# A nanobody against a Rhodococcus DUF3263 protein

The target was the DUF3263 domain-containing protein from Rhodococcus: MNETNFNYMITFAKKWRHRGGGSGEDILVEFGLSQAEYFRQLQMILDERVGAASDLPPDLRHELRSICSARLLRQTPQQYSQ

The starting nanobody, numbered sequentially rather than by an antibody scheme, was: EVQLQESGGGLVQAGGSLRLSCAASGRTFSINFIGWFRQAPGKEREFVAEIWWIVDLTYYADSVKGRFTISRDNAKNTVYLQMNSLKPEDTAVYYCAADDGDNYALAYWGQGTQVTVSS

All structures and binding outcomes here are computed predictions, and none was measured in an assay.

## The binder loops and the target's arginines

The first candidate changed asparagine 32 to serine and phenylalanine 33 to glutamate, both in CDR1. Together they sharply lowered predicted affinity. Phe33 had rested on the target's Arg19 and Gly20, while Asn32 had no stable partner, and the edited binder could not be placed reliably. Trading a flat packing surface for a carboxylate was a plausible cause, though the edits were not separated. The starting design remained the current lead.

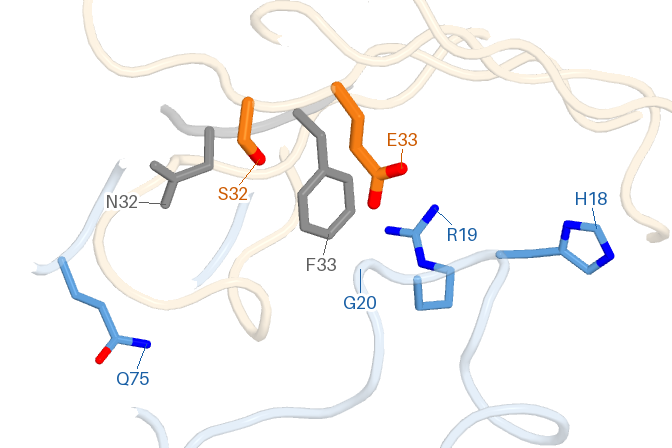
Phenylalanine 33 to glutamate and asparagine 32 to serine near target Arg19 and Gly20, with old side chains gray, new ones orange and target residues blue. Dashes in these pictures mark polar contacts in a single prediction; the discussion ignores those that don't recur across predictions.

For phenylalanine 29 to serine in CDR1 with tyrosine 104 to phenylalanine in CDR3, the verdict was improved predicted binding. Position 29 made no lasting contact in either form. Tyr104 had packed against the target's Arg71, and Phe104 reached Arg74 as well. Losing the hydroxyl may have let the ring settle along both arginines, although Ser29 could have helped indirectly. Both edits were carried forward.

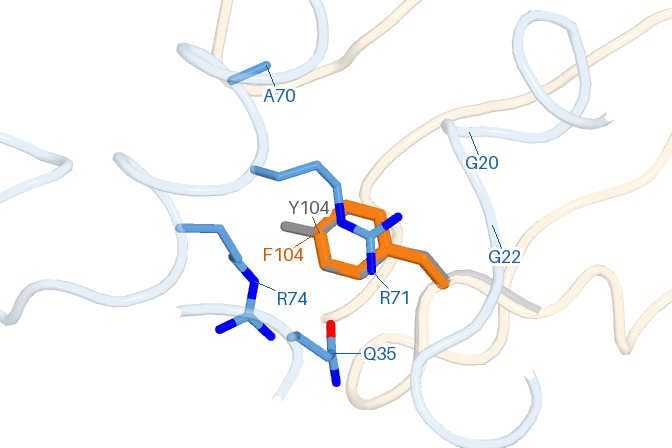
Tyrosine 104 to phenylalanine beside target Arg71 and Arg74.

Next came asparagine 32 to leucine, glutamate 50 to lysine, tyrosine 59 to lysine and alanine 105 to glycine. This binder was predicted to be far looser than the current lead, and it had no dependable pose. In the lead, Asn32 now hydrogen-bonded to target Arg74, Tyr59 lay on target Glu63 and Ile67, and Ala105 grazed target Ser23. Glu50 skimmed the target loop from Arg17 to Gly20, whose arginines might have repelled a lysine.

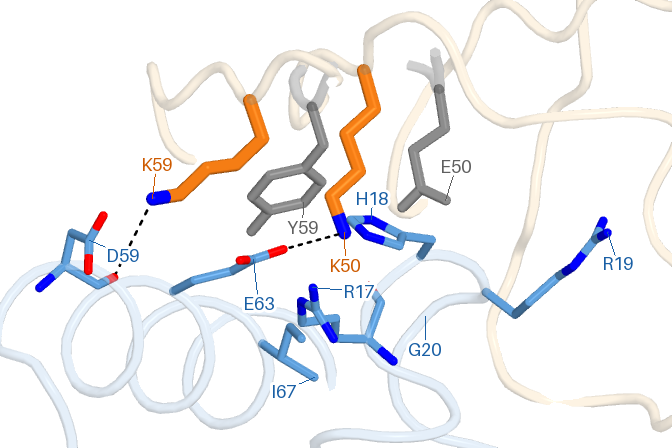
Glutamate 50 to lysine and tyrosine 59 to lysine near target Arg17, Arg19, Glu63 and Ile67.

## Binder positions 103 and 59

Against the current lead, asparagine 103 to aspartate roughly tied on modelled binding and was not kept. This CDR3 residue retained its main-chain hydrogen bond with target Gly24, adding packing on target Ser23 and bonds to the backbone of Gly24 and Glu25. Binder Tyr59 also gained a bond to the backbone of target Glu63. However, the new carboxylate sat near that of target Glu25, and repulsion may have cancelled the gains.

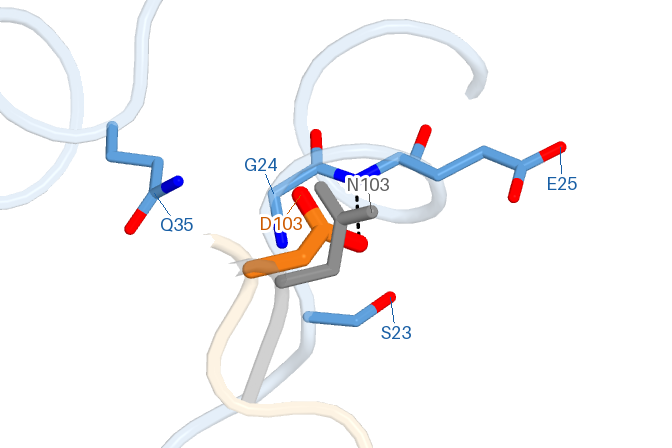
Asparagine 103 to aspartate beside target Ser23, Gly24 and Glu25.

Changing tyrosine 59 to phenylalanine in CDR2 greatly raised predicted affinity. The ring stayed on the target's Glu63 and Ile67 and also met its His18. Since only a hydroxyl had been removed, this patch seemed to prefer a nonpolar ring, perhaps because the hydroxyl gave up water without enough in return. This candidate became the current lead.

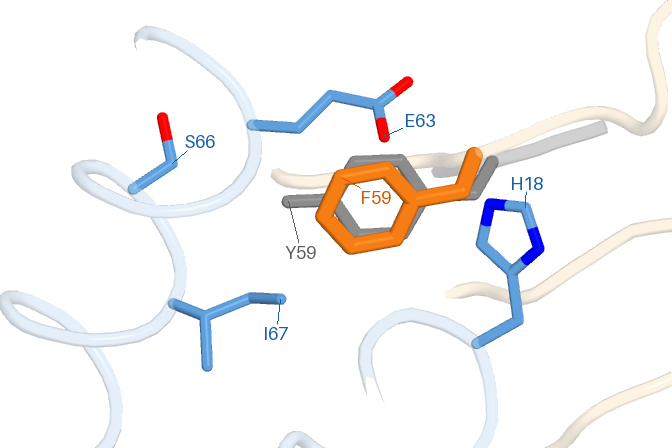
Tyrosine 59 to phenylalanine among target His18, Glu63 and Ile67.

Isoleucine 34 to methionine, isoleucine 54 to glycine, phenylalanine 59 to tyrosine and asparagine 103 to aspartate came together. The computed verdict was much weaker binding. Position 34 stayed out of contact, Gly54 lost the isoleucine's packing on target Arg74, and Asp103 again bonded to the target backbone at Gly24 and Glu25. Tyr59 bonded to the backbone of target Glu63 but left target His18. Reversing the previous edit probably explained much of the loss.

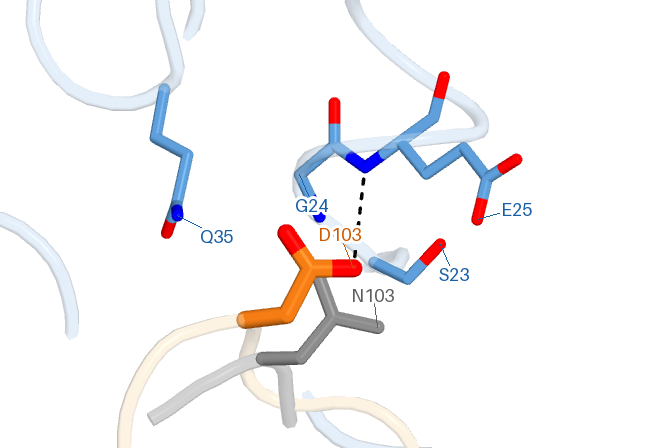
Asparagine 103 to aspartate with target Ser23, Gly24, Glu25 and Gln35.

## The face against target Gly20 and the Glu63 to Arg74 helix

With tryptophan 52 to tyrosine and leucine 106 to phenylalanine, the binder was expected to be much looser than the current lead. Trp52 in CDR2 had bridged the target's loop at Gly20 and its helix at Ala70 and Arg71, while Leu106 in CDR3 lay against target Arg19. No convincing complex emerged. Tyrosine may have been too small for that bridge, or phenylalanine too bulky at 106.

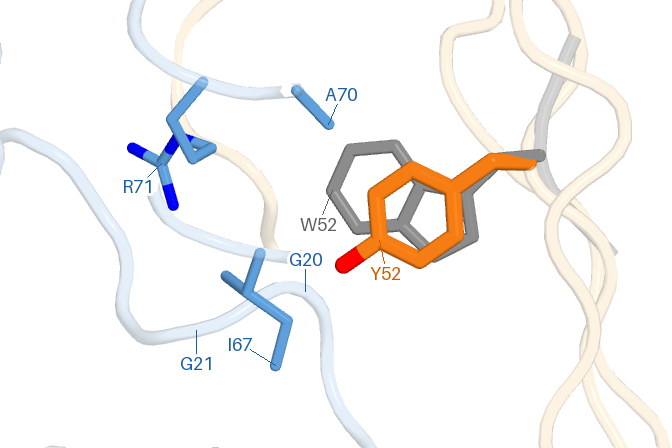
Tryptophan 52 to tyrosine, overlaid on the earlier pose, near target Gly20, Ala70 and Arg71.

Another candidate combined asparagine 32 to leucine, glutamate 50 to aspartate, leucine 57 to arginine and phenylalanine 104 to leucine. Against the current lead it lost heavily on predicted binding, and its placement was uncertain. Leu32 could not supply the asparagine's hydrogen bond to target Arg74, and Leu104 lacked the ring that had covered target Arg71 and Arg74. Asp50 shortened a marginal contact, while Arg57 put charge where leucine had met target Ser66. Any of these could have contributed.

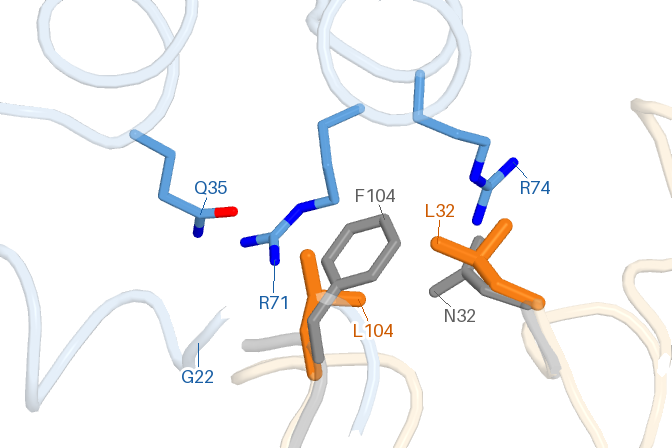
Phenylalanine 104 to leucine and asparagine 32 to leucine, overlaid on the earlier pose, near target Arg71 and Arg74.

The effect of phenylalanine 33 to glycine with phenylalanine 59 to tyrosine was a steep fall in predicted affinity. Glycine left no side chain to cover the target's Arg19 and Gly20, and tyrosine restored the hydroxyl already disfavored beside its Glu63 and Ile67. As with the earlier candidate lacking Phe33, no clear binding mode remained, suggesting that this ring helped seat the nanobody.

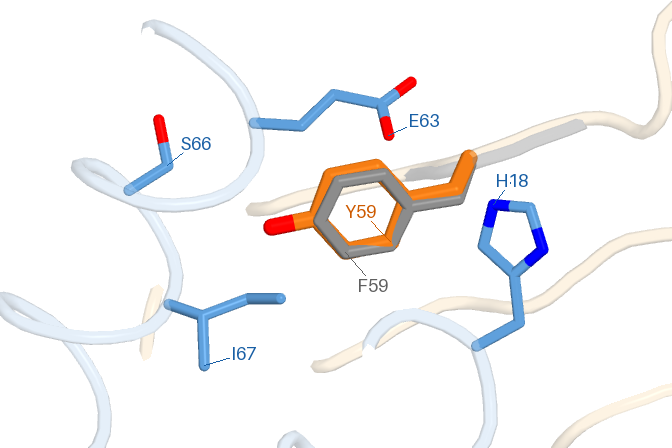
Phenylalanine 59 to tyrosine, overlaid on the earlier pose, near target His18, Glu63 and Ile67.

On tryptophan 52 to methionine alone, the verdict was greatly reduced binding in the prediction. Methionine still touched target Gly20 but lost Ala70 and Arg71 on the helix. Over in CDR3, binder Asn103 also lost hydrogen bonds to the backbone of target Gly24 and Glu25. A slim, flexible side chain apparently could not replace the broad indole, which may also have steadied the rest of the interface.

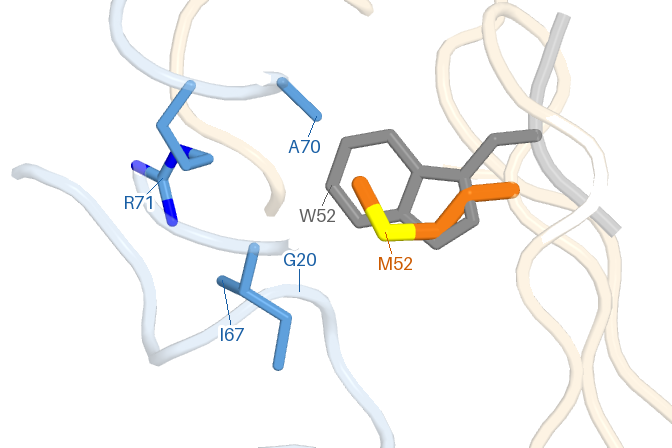
Tryptophan 52 to methionine among target Gly20, Ile67, Ala70 and Arg71.

Isoleucine 34 to methionine, isoleucine 54 to leucine, phenylalanine 59 to tyrosine and alanine 105 to serine gave a binder modelled as far looser than the current lead. The contacts did not explain why. Position 34 remained apart from the target, Leu54 still met target Arg74, Ser105 still brushed target Ser23, and Tyr59 kept all the phenylalanine's partners, including target His18. The earlier single edit at 59 made its hydroxyl the main suspect.

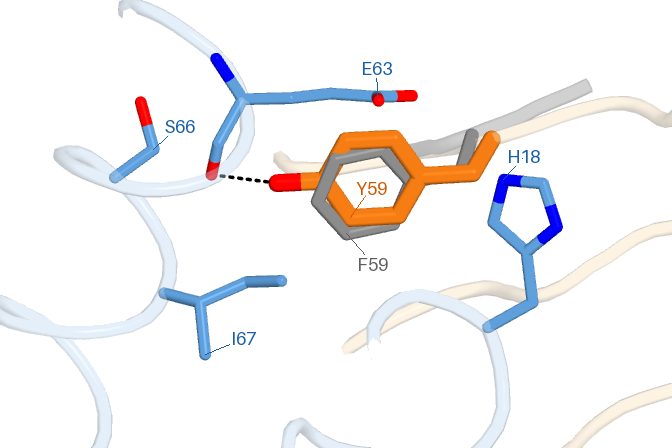
Phenylalanine 59 to tyrosine beside target His18, Glu63, Ser66 and Ile67.

Set against the current lead, phenylalanine 33 to asparagine, glutamate 50 to tyrosine, valine 55 to isoleucine and leucine 57 to methionine lost by a wide predicted margin. No trustworthy pose was found. Val55 and Leu57 had touched the target's Ala70 and Ser66, respectively, and their replacements stayed hydrophobic. The more drastic changes faced the target's Arg19 and Gly20, where removing one ring and adding another may have spoiled the fit.

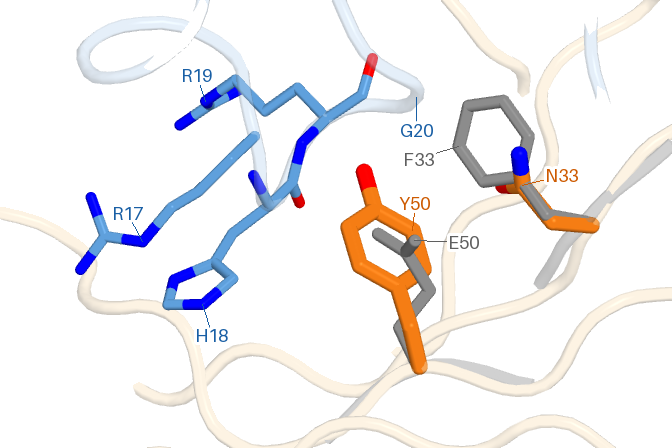
Glutamate 50 to tyrosine and phenylalanine 33 to asparagine, overlaid on the earlier pose, near target Arg17 through Gly20.

Together, isoleucine 34 to valine, tryptophan 53 to leucine, isoleucine 54 to alanine and asparagine 103 to aspartate raised predicted affinity. Positions 34 and 53 had no persistent contact before or after, and Ala54 gave up the packing on target Arg74. Asp103 kept the bonds to the target backbone and added packing on its Ser23 and Gly24. Aspartate suits the exposed amides at the start of a helix, but alone it had only tied, so the contacts left the gain unexplained. All four edits joined the current lead.

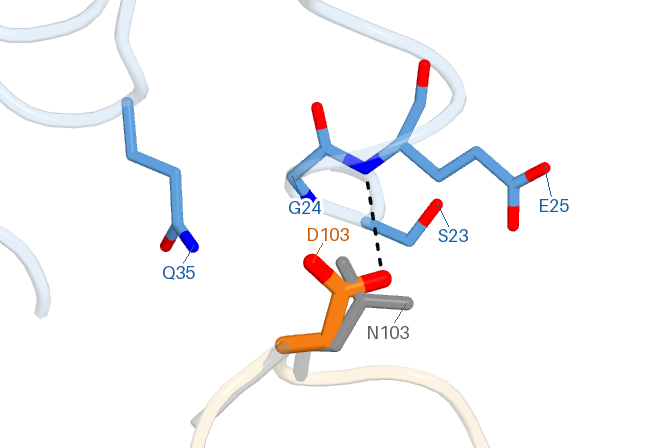
Asparagine 103 to aspartate against target Ser23, Gly24 and Glu25.

## Around the target's His18 and Arg19

The verdict on phenylalanine 33 to tryptophan was reduced predicted binding. The larger ring kept the target's Arg19 and Gly20 and added His18, which also gained a hydrogen bond with binder Glu50. Meanwhile, target Ile67 lost its contact with binder Phe59 and met binder Trp52 instead. The extra bulk seemed to shift the neighboring packing at a cost that the added contacts did not repay.

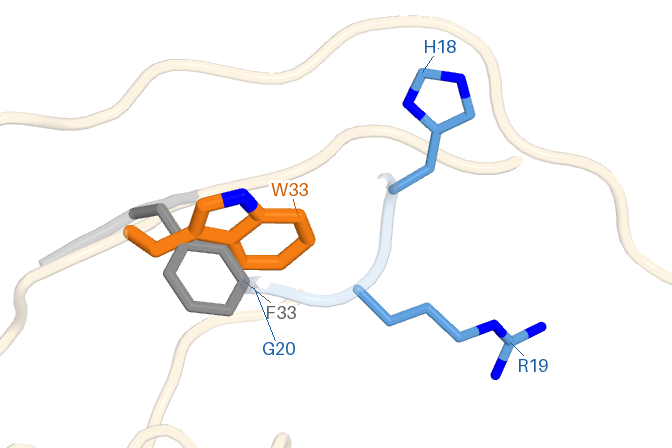
Phenylalanine 33 to tryptophan beside target His18, Arg19 and Gly20.

With phenylalanine 104 to asparagine and leucine 106 to alanine, the binder was predicted to hold far more loosely than the current lead. Phe104 had covered target Arg71 and Arg74, and Leu106 had covered target Arg19. Without them, the model settled on no reliable arrangement. Arginine offers a hydrocarbon stem and a flat end group for packing, and the smaller replacements probably made poor use of either.

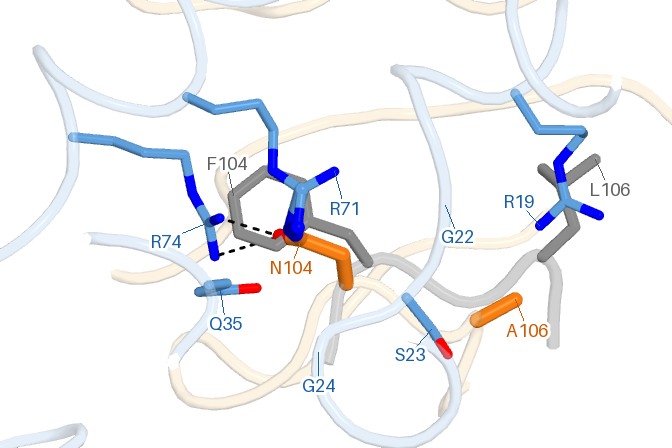
Phenylalanine 104 to asparagine and leucine 106 to alanine near target Arg19, Arg71 and Arg74.

Against the current lead, serine 30 to threonine with glutamate 50 to phenylalanine lost on computed binding. Thr30 dropped a faint contact with target Arg74. Phe50 packed against the target's His18, Arg19 and Gly20, which glutamate had only skimmed. Closer packing may not have compensated for removing a negative charge beside this basic loop, although neither edit was tested alone.

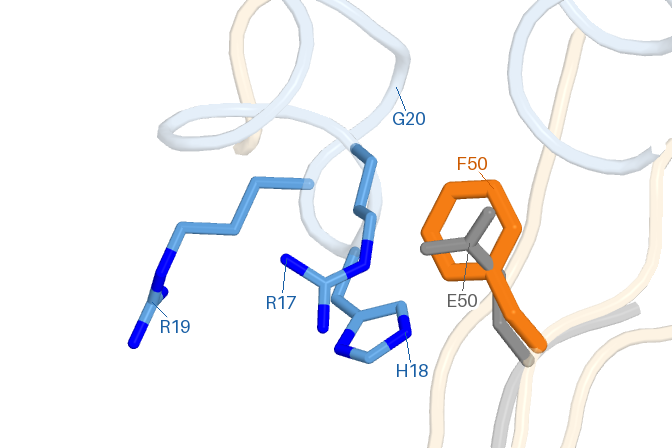
Glutamate 50 to phenylalanine beside target Arg17 through Gly20.

Changing tryptophan 52 to leucine and aspartate 102 to glutamate cut predicted affinity severely. Leu52 touched the target's Gly20 and Ile67 but not Ala70 or Arg71, and Glu102 lost the backbone hydrogen bond to target Gln35. Binder Glu50 gained a salt bridge with target Arg19, and binder Ser30 a bond to target Arg74, yet the binder's Phe33, Leu57 and Phe59 all lost packing. As with methionine, a smaller residue at 52 appeared to unsettle the wider interface.

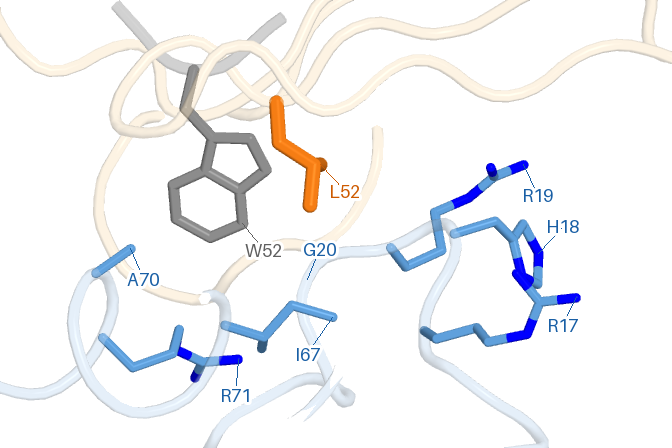
Tryptophan 52 to leucine among target Gly20, Ile67, Ala70 and Arg71.

For asparagine 32 to threonine with phenylalanine 33 to tyrosine, the modelled verdict was much weaker binding. Thr32 touched target Arg74 without the former hydrogen bond. Tyr33 bonded to the backbone of target His18 and kept Gly20 but left Arg19. Binder Glu50 also bonded to His18 while approaching the like-charged target Glu63, and packing on the target's Ile67 passed from binder Phe59 to Trp52. Accommodating the hydroxyl may have pulled the interface out of register.

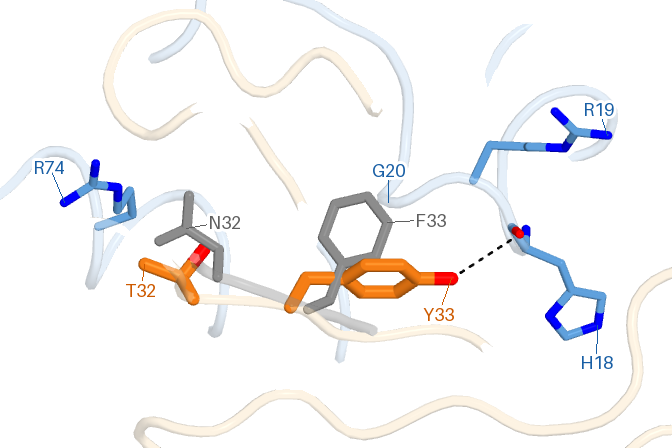
Phenylalanine 33 to tyrosine and asparagine 32 to threonine near target His18, Arg19 and Arg74.

Glutamate 50 to aspartate with leucine 57 to aspartate gave a binder expected to be far looser than the current lead. It had no well-defined pose. Asp50 had less reach toward the target's basic loop, and Asp57 replaced the hydrophobic contact on target Ser66 with a charge. Target Glu63 lay one helical turn away, so repulsion was a possible contributor.

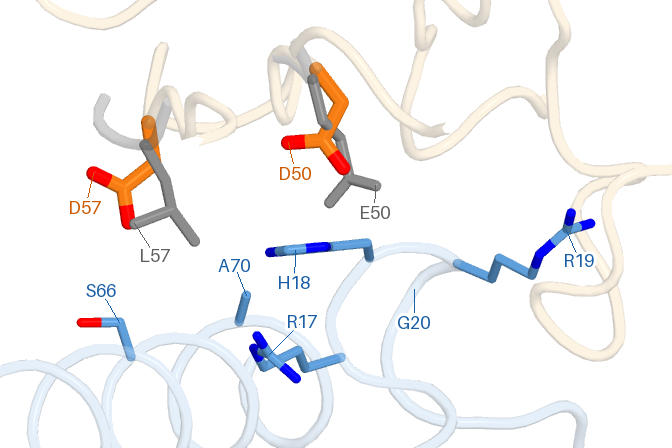
Leucine 57 to aspartate and glutamate 50 to aspartate, overlaid on the earlier pose, near target His18, Arg19 and Ser66.

## The whole interface

The best design carried Ser29, Val34, Leu53, Ala54, Phe59, Asp103 and Phe104. It was predicted to bind far better than the start, with a confidently modelled interface.

Its sequence was: EVQLQESGGGLVQAGGSLRLSCAASGRTSSINFVGWFRQAPGKEREFVAEIWLAVDLTFYADSVKGRFTISRDNAKNTVYLQMNSLKPEDTAVYYCAADDGDDFALAYWGQGTQVTVSS

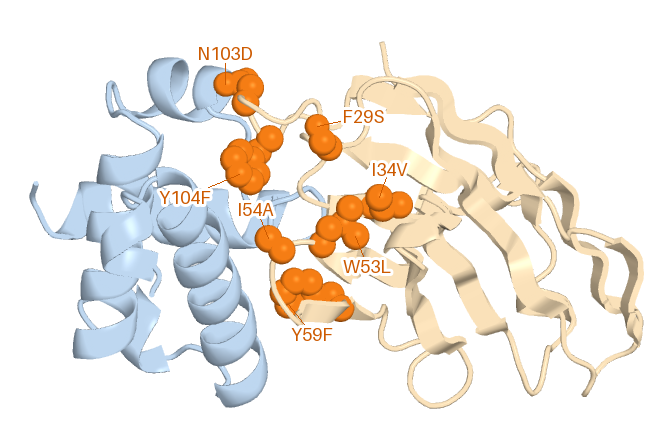
The final complex, with the target pale blue, the binder pale orange and side chains that differ from the start as orange spheres.

The predictions favored aromatic side chains of particular sizes across the target's loop and helix. These were tryptophan at binder position 52, bridging target Gly20, Ala70 and Arg71, and phenylalanines at 33 on target Arg19 and Gly20, at 59 on target Glu63 and Ile67, and at 104 on target Arg71 and Arg74. Single edits supported the choices at 33, 52 and 59, whereas 104 changed only alongside other positions.

Around that core, the favored design kept Leu57 on target Ser66, with Leu106 and the unedited framework residues Phe37 and Phe47 covering the target's His18 and Arg19. Hydrogen bonds ran from binder Asn32 and the Gly101 backbone to target Arg74, from the Asp102 backbone to target Gln35, and from position 103, where aspartate or asparagine served, to target Gly24 and Glu25.

The predictions argued against shrinking binder Trp52, enlarging Phe33 or restoring the hydroxyl at 59. Less directly, they disfavored small or polar residues at 33 and 104, charge at 57 and replacement of Glu50. They tended to favor preserving the fit of the aromatic core over adding contacts that disturbed it.